The target is a bacterial DUF465 domain-containing protein, possibly just one domain of it.

Target sequence: MERREEELIQQHLNHDDELKAVYEEHLQLKNKLLEYRSKHYLTLEEEMEEKRIHKLKLASKDRMMVILGRYQGRSLAGAAK

Starting minibinder: QSFADYLEIFRALRREARKNGASFSDFERELRRRVKKLIRGADGPEAAEIEETFQFLFDFYKDDLKEILDDDDDDDDEEDQ

Predicted starting complex, target first:
């Protein structure tokens, strides 16, 4: 469980609507994958959709990281004071 | 700027791992090798920034990368292999 990852995201949800929207999208994708993983058997269509959702979930993390990267750079620059 | 460069390096390593069918362990090994190479070209403060940045990226993406790189992990040798 990525407690550190979630804490960083939570720090910015209040004031970054773009991050909030992407984070909510990410959670929906994560929950959909958990539904597939709870099944004993997936149809071919479900397997294809699962692979698609894995790609979308990774893309959502890339979007979040670009947004979060804006804060990380500022944080490191602030440390130089 | 430098964060964006590090993120792009991380994403390139991820793309190569997927293209080559590498495991998560292989990805982690290549990431460490690449970080070590970057640090050799850096002074002390820059080296610390590089290590911190890539550790953050690794922790952020870790769970999704395990799922994607070990996607057809059907637990064939959990006991010994």
């Amino acid at each position: 469980m990525e407690r550190r990852e979630e804490e960083l995201i939570q720090q910015h949800l209040n004031h970054d609507d773009e991050l909030k929207a992407v984070y909510e999208e990410h959670l929906q994708l994560k929950n959909k994958l958990l539904e597939y993983r709870s099944k004993h058997y997936l149809t071919l269509e479900e397997e294809m959709e699962e692979k698609r959702i894995h790609k979308l979930k990774l893309a959502s993390k890339d979007r979040m990281m670009v947004i979060l990267g804006r804060y990380q750079g500022r944080s490191l620059a602030g440390a130089a004071k | 700027q430098s964060f964006a460069d590090y993120l792009e390096i991380f994403r390139a390593l991820r793309r190569e791992a997927r293209k080559n069918g590498a495991s998560f362990s292989d990805f982690e090994r290549e990431l460490r090798r690449r970080v070590k190479k970057l640090i050799r070209g850096a002074d002390g403060p820059e080296a610390a920034e590089i290590e911190e940045t890539f550790q953050f990226l690794f922790d952020f993406y870790k769970d999704d990368l395990k799922e994607i790189l070990d996607d057809d992990d059907d637990d064939d040798d959990e006991e010994d292999q």

Every structure and binding outcome here comes from prediction, so each is an informed guess rather than a measurement.

## Mutant 1

Problem: The starting binder is our incumbent. What is the predicted effect on binding of changing Tyr61 to His and Glu67 to Phe, both in its third helix?

Solution: Impaired binding. His61 keeps tyrosine's hydrogen bond to target Asp62 but loses touch with target Met65. Phe67 leans against target His54, giving up glutamate's hydrogen bond there and its salt bridge to target Arg37. The binder shifts, and either replacement could be responsible.

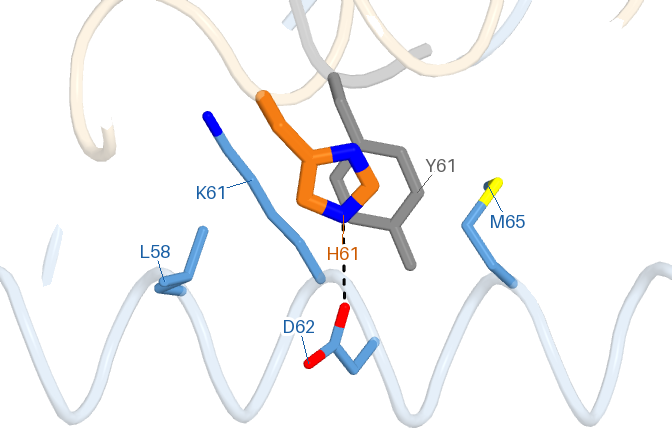
Tyr61 to His beside target Leu58, Lys61, Asp62 and Met65, with the old side chain gray, the new one orange and the target's residues blue. Dashes in these pictures mark polar contacts in a single prediction; the text follows the consensus of the predictions, so the two can differ.

## Mutant 2

Problem: With Arg14 to His in the first helix and Phe60 to Leu in the third, would the binder be expected to beat the incumbent?

Solution: Probably not; it would fall short. His14 still touches target Leu58 but lacks arginine's salt bridge to target Asp62. Leu60 misses target Leu68, which the larger ring reaches. As the binder moves, its Phe56 and Leu57 also leave target Met65, suggesting thinner hydrophobic packing.

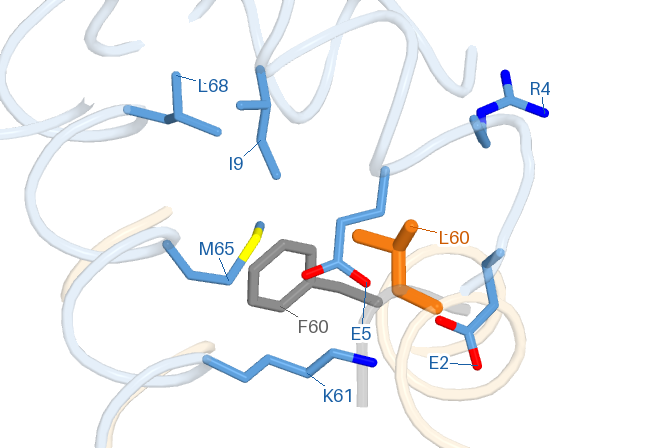
Phe60 to Leu near target Glu5, Lys61, Met65 and Leu68.

## Mutant 3

Problem: Up, down or flat: where does predicted binding go with Phe3 to Tyr in the first helix and Phe56 to Arg in the third?

Solution: Down. Tyr3 keeps the contacts with target Met65 and Gly69. Position 56 changes more, leaving target Leu8, Met65 and Gln72 to sit by target Arg4. Trading hydrophobic contact for two neighbouring positive charges is the likelier cost.

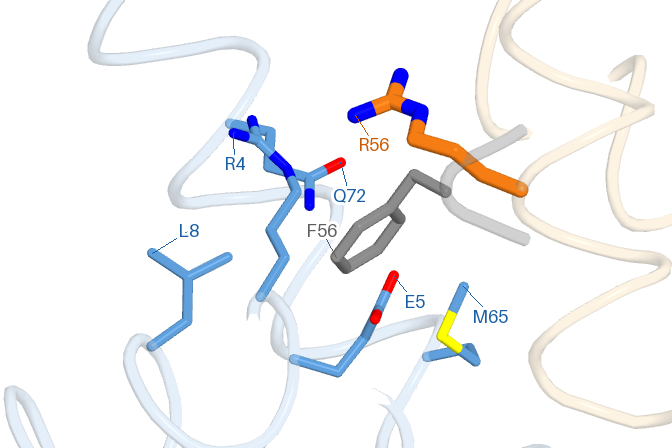
Phe56 to Arg near target Arg4, Leu8, Met65 and Gln72.

## Mutant 4

Problem: Do Gln1 to His, at the binder's tip, and Glu51 to Leu, in its third helix, weaken or strengthen the modelled association?

Solution: They do neither. These positions make no lasting contact with the target before or after, so their chemistry presumably matters little to the interface.

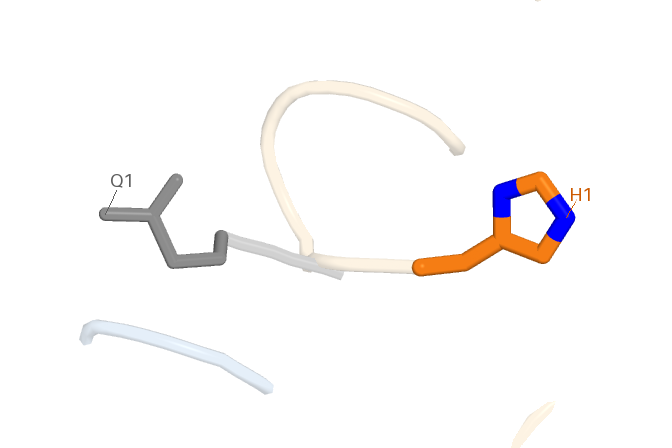
Gln1 to His, with the old binder overlaid on the new pose and no target residue near enough to draw.

## Mutant 5

Problem: How would you characterise predicted binding after Phe60 to Val and Tyr61 to Trp?

Solution: Impaired. The short valine cannot reach target Leu68. Trp61 stays against target Leu58, Lys61 and Asp62, but loses Met65 and the hydrogen bond to Asp62. A bigger ring at one position apparently does not make up for a smaller side chain next door.

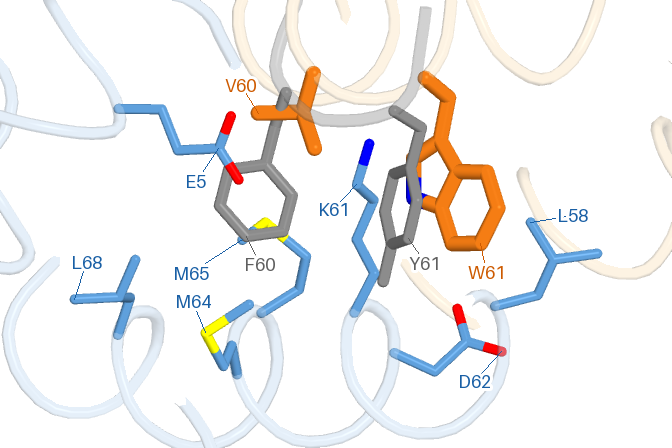
Phe60 to Val and Tyr61 to Trp near target Leu58, Asp62, Met65 and Leu68.

## Mutant 6

Problem: Take Glu49 to Asp, Phe56 to Tyr and Tyr61 to Trp in the third helix, plus Asp71 to Leu in the tail. Should this outbind the incumbent in the model?

Solution: Probably not; it comes out behind. In a shifted pose, Tyr56 gains a hydrogen bond to target Gln72 but leaves target Leu8, and Trp61 again lacks the bond to target Asp62. Leu71 finds target His54, while position 49 stays off the interface. The new contacts seem not to repay the lost ones.

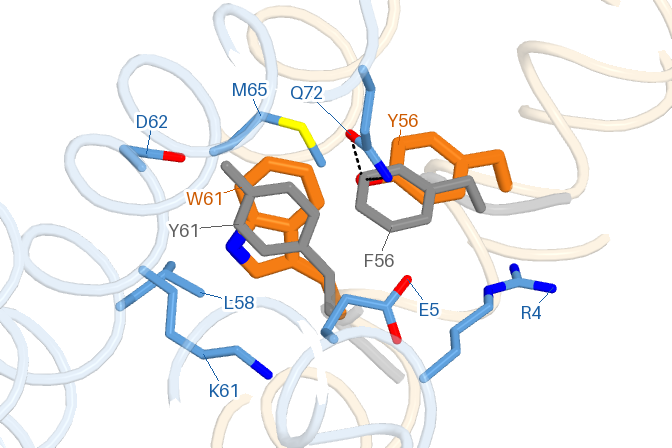
Tyr61 to Trp and Phe56 to Tyr near target Glu5, Asp62, Met65 and Gln72.

## Mutant 7

Problem: Is predicted binding up, down or flat with Arg18 to Leu in the first helix, Phe60 to Leu, Asp64 to Glu in the third helix, and Asp71 to Pro?

Solution: Up, and all four replacements enter the incumbent. Leu18 removes a positive charge that sat near target Lys55. The longer Glu64 reaches target Leu58, keeping the salt bridge to target Lys57 though losing the one to Lys61. Leu60 picks up target Met1 but drops Glu5 and Leu68, and Pro71 makes no lasting contact.

The binder also resettles, bringing its Phe56 against target Leu76 and Ala77. Relieved repulsion and added reach are plausible benefits, but no replacement can claim the credit alone, least of all Leu60, which also appears in mutant 2.

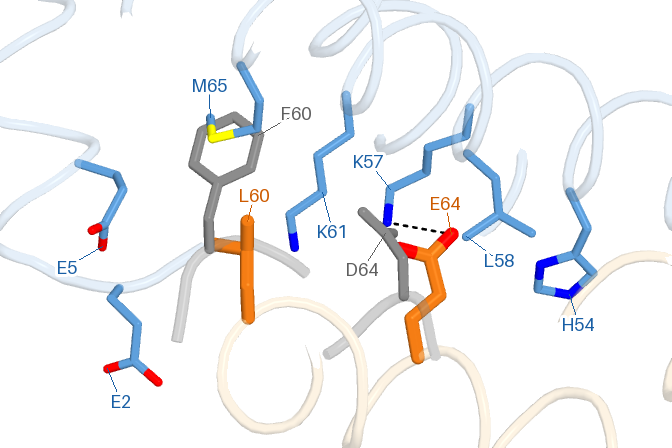
Phe60 to Leu and Asp64 to Glu near target Lys57, Leu58, Lys61 and Met65.

## Mutant 8

Problem: Do Phe3 to Tyr and Glu67 to Asp weaken or strengthen the predicted association?

Solution: They weaken it greatly. In the incumbent, Phe3 lies against target Met65 and Leu76, and Glu67 pairs with target Arg37. The mutant cannot be placed on the target with confidence, so no contacts can explain why an added hydroxyl and a shortened acid cost so much.

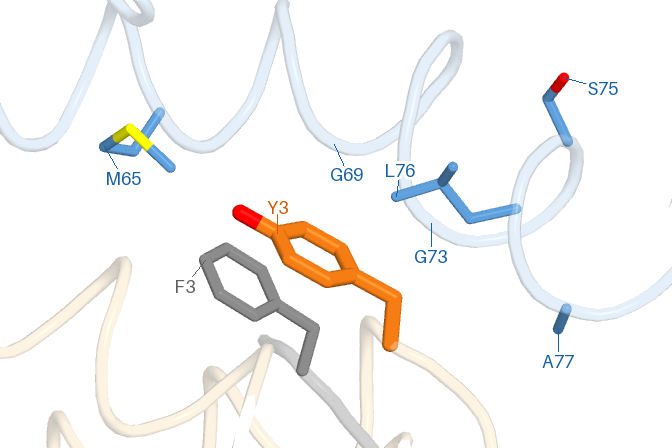
Phe3 to Tyr near target Met65, Gly69 and Leu76.

## Mutant 9

Problem: What is the computed binding outcome of Asp59 to Asn and Leu60 to Phe, neighbours in the third helix?

Solution: Improved binding, making this the incumbent. Asp59 only grazes target Glu2, whereas Asn59 settles against Glu2 and Glu5, probably because a neutral amide suits these acidic neighbours. The restored Phe60 adds target Glu5, Ile9 and Leu68 to leucine's contacts. With the binder repositioned, its Phe56 regains target Leu8 and Met65, although its Arg11 loses a salt bridge to target Asp62.

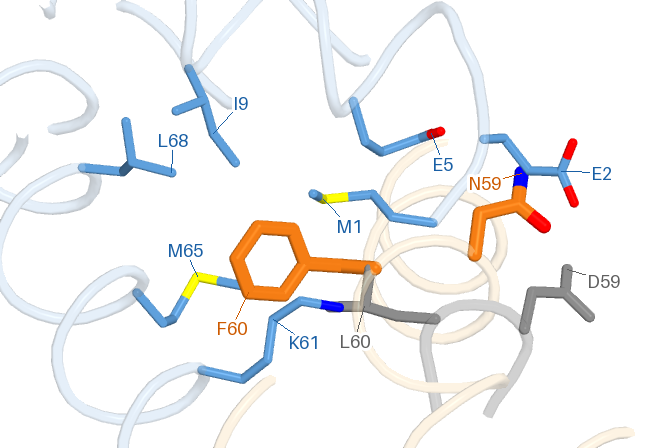
Leu60 to Phe and Asp59 to Asn near target Glu2, Glu5, Ile9, Met65 and Leu68.

## Mutant 10

Problem: Would a mutant with Phe56 to Gln and Phe60 to Asp be expected to bind better than the incumbent?

Solution: No, it would probably fall far short. Both rings cover target Met65 and nearby leucines. Gln56 merely brushes target Arg4, and Asp60 puts a negative charge beside target Glu2 and Glu5. Its backbone hydrogen bond to target Lys61 survives, but that seems little help once the hydrophobic centre is gone.

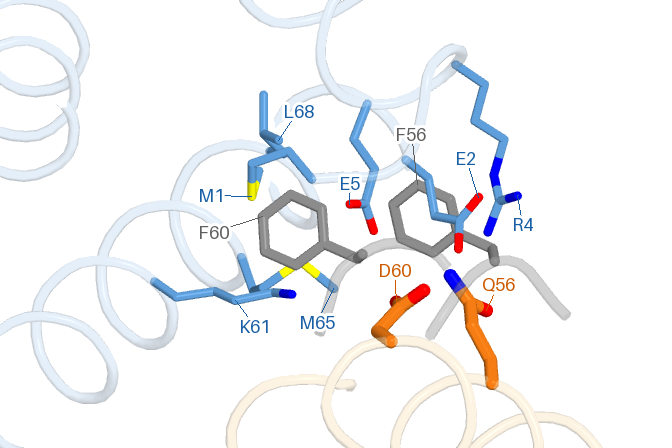
Phe60 to Asp and Phe56 to Gln near target Glu2, Arg4, Glu5 and Met65.

## Mutant 11

Problem: Up, down or flat: what is predicted for Leu7 to Ile in the first helix, Asn59 to Leu, Glu64 to Asp, and Asp76 to Glu in the tail?

Solution: Down. Ile7 loses leucine's contact with target Met65, and Leu59 only skims target Glu2 and Glu5. Asp64 retains the salt bridges to target Lys57 and Lys61 but no longer reaches His26 or Leu58. Position 76 stays clear of the target. Several small packing losses may be adding up.

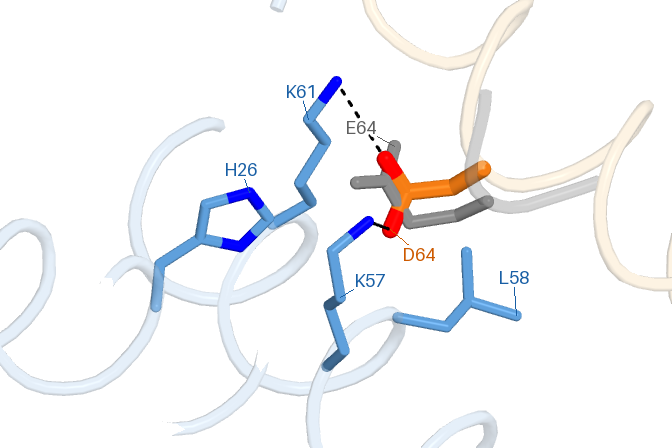
Glu64 to Asp near target His26, Lys57, Leu58 and Lys61.

## Mutant 12

Problem: Is the modelled association weaker or stronger with Leu7 to Phe and, in the third helix, Glu52 to Asp?

Solution: Neither, so the incumbent stays. Phe7 touches target Met65 just as leucine does. Position 52 trades a glancing contact with target Ala79 for contact with Lys81, at the very end of that chain and probably too peripheral to matter much.

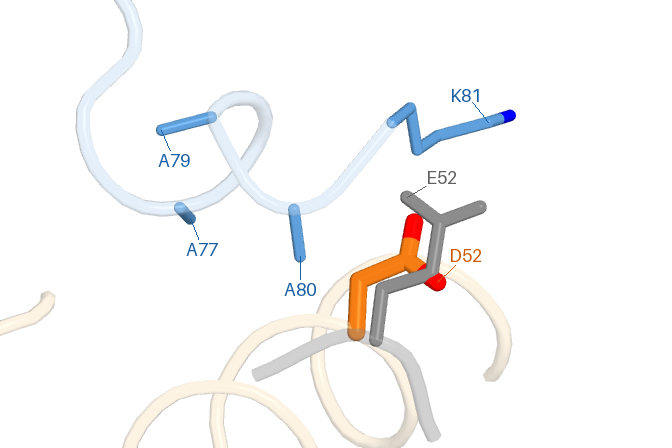
Glu52 to Asp near target Ala77, Ala79, Ala80 and Lys81.

## Mutant 13

Problem: Characterise the predicted binding outcome of Phe3 to Met and Leu7 to His.

Solution: Improved binding, and both replacements carry forward. The flexible Met3 leaves target Met65 and lies along Gly69, Gln72 and Leu76. His7 keeps target Met65 and adds Asp62, a mixed surface that may suit a polar ring. The binder's Arg11 also recovers its salt bridge to target Asp62, while its Tyr61 slips off Met65. How the gain divides between the replacements is unknown.

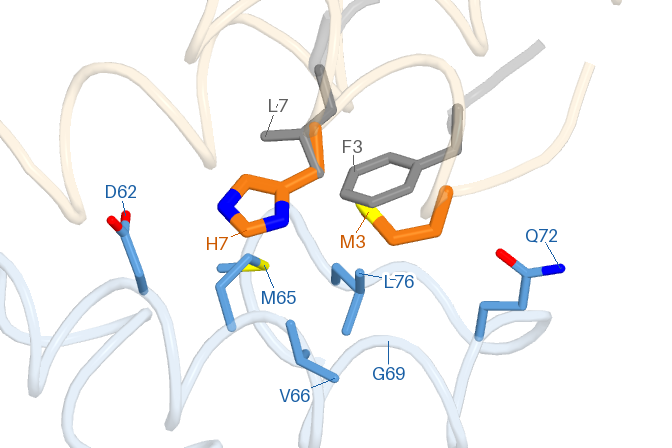
Phe3 to Met and Leu7 to His near target Asp62, Met65, Gly69, Gln72 and Leu76.

## Mutant 14

Problem: If built, would a mutant with Arg14 to Lys and, in the third helix, Leu57 to Phe be expected to overtake the incumbent?

Solution: Probably not; they would be about even, and the incumbent stays. Lys14 loses contact with target Leu58 but keeps the salt bridge to target Asp62, suggesting that charge is what counts here. Phe57 takes over leucine's contact with target Met65.

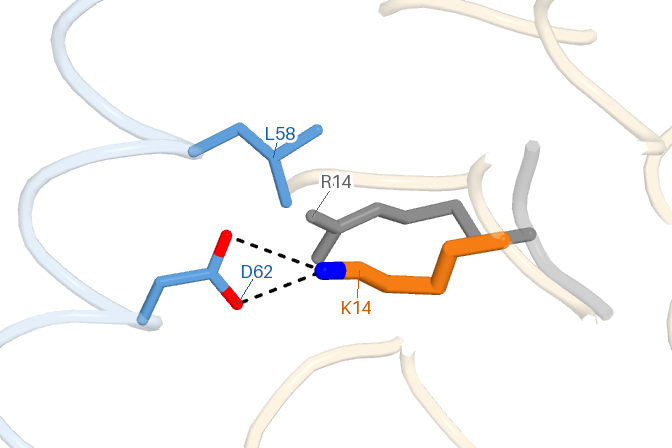
Arg14 to Lys near target Leu58 and Asp62.

## Mutant 15

Problem: Do Asn59 to Leu and Tyr61 to Trp send predicted binding up, down or nowhere?

Solution: Sharply down. The incumbent has Asn59 against target Glu2 and Glu5, and Tyr61 hydrogen-bonded to target Asp62. The mutant yields no trustworthy arrangement, so its contacts cannot tell us why. Both replacements have appeared in earlier losing mutants, hinting that these polar groups are worth keeping.

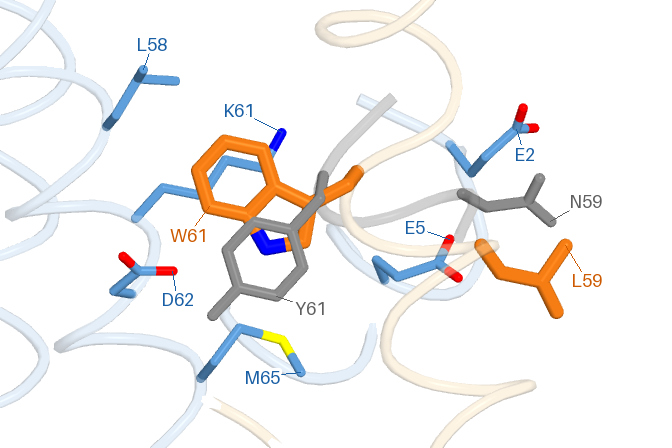
Tyr61 to Trp and Asn59 to Leu near target Glu2, Glu5, Lys61 and Asp62.

## Mutant 16

Problem: Do Arg14 to Met and Glu64 to Asn strengthen or weaken the computed association?

Solution: They weaken it severely. Neutral side chains cannot keep Arg14's salt bridge to target Asp62 or Glu64's to target Lys57 and Lys61. The binder moves, leaving Met14 against target Leu44 and Asn64 just grazing target Met48. Those charge pairs probably help hold it in register.

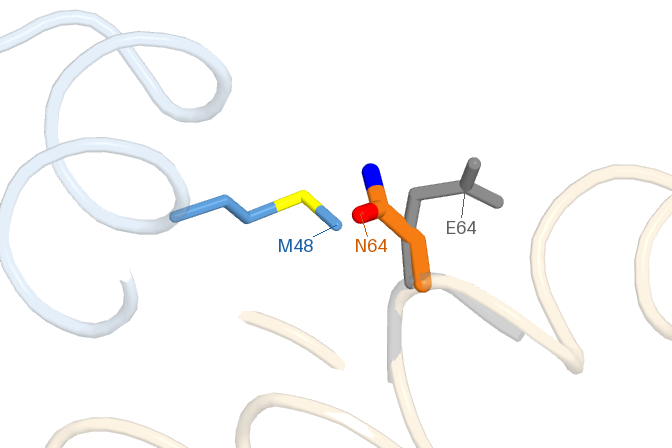
Glu64 to Asn near target Met48, with the old binder overlaid on the new pose.

## Mutant 17

Problem: What happens to predicted binding with Glu67 to Asn and Asp76 to Tyr?

Solution: It is essentially unchanged, and the incumbent stays. Asn67 loses the salt bridge to target Lys57 but still touches and hydrogen-bonds to target His54, so the charge here looks dispensable. Tyr76, previously out of contact, only brushes target Arg37.

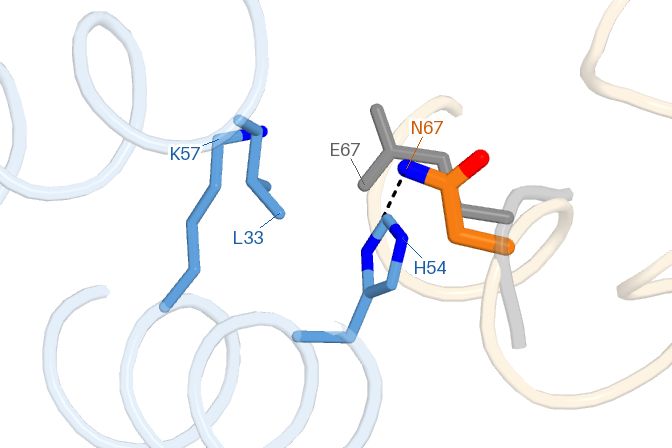
Glu67 to Asn near target Leu33, His54 and Lys57.

## Mutant 18

Problem: Would Met3 to Phe with Glu64 to Asp be expected to beat the incumbent?

Solution: Probably not; it would bind less well. Phe3 gains target Met65 but loses Leu76. Asp64 again keeps both salt bridges while missing target Leu58. Nearby, the binder's Tyr61 also leaves Leu58, and its Glu67 loses its bonds to target His54 and Lys57. Glutamate's extra length may matter, though the return of Phe3 could share the blame.

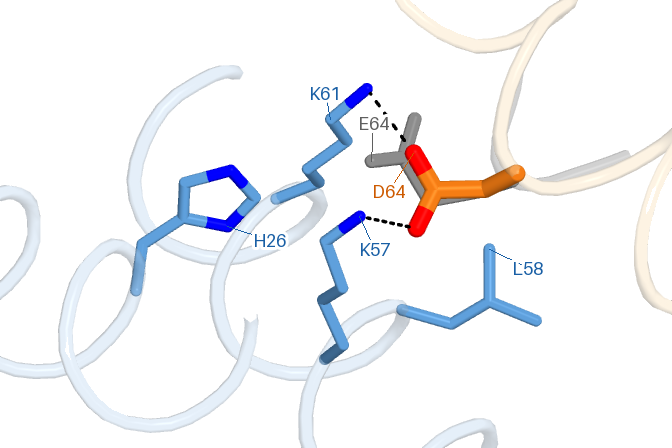
Glu64 to Asp near target His26, Lys57, Leu58 and Lys61.

## What this target wants

The best design is mutant 13, predicted to bind far better than the start and with a confidently modelled interface. It carries Phe3 to Met, Leu7 to His, Arg18 to Leu, Asp59 to Asn, Asp64 to Glu and Asp71 to Pro.

Final sequence: QSMADYHEIFRALRREALKNGASFSDFERELRRRVKKLIRGADGPEAAEIEETFQFLFNFYKDELKEILDPDDDDDDEEDQ

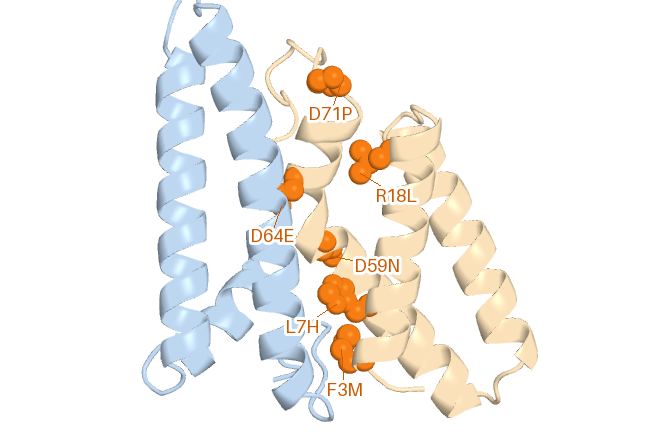
The final complex, with the target pale blue, the binder pale orange and side chains that differ from the start as orange spheres.

Every mutant combines replacements, so the rules for single positions are inferences. The predictions favor a hydrophobic centre over target Met65, with phenylalanines at binder positions 56 and 60 reaching toward target Leu8, Ile9, Leu68 and Leu76, and leucine or phenylalanine at 57. At the edge, they favor a flexible Met3 along target Gly69, Gln72 and Leu76.

Around that centre, they favor matched polar chemistry. Target Asp62 takes a hydrogen bond from binder Tyr61, contact from His7, and salt bridges from Arg11 and from arginine or lysine at 14. Binder position 64 does best with glutamate, which pairs with target Lys57 and Lys61 while reaching Leu58. Neutral Asn59 suits target Glu2 and Glu5, and glutamate or asparagine at binder position 67 can hydrogen-bond to target His54.

The predictions argue against charged or small polar side chains at binder positions 56 and 60, histidine or tryptophan at 61, tyrosine at 3, leucine at 59, and removing the charges at 14 and 64. Replacing residues that face away from the target offers little expected gain.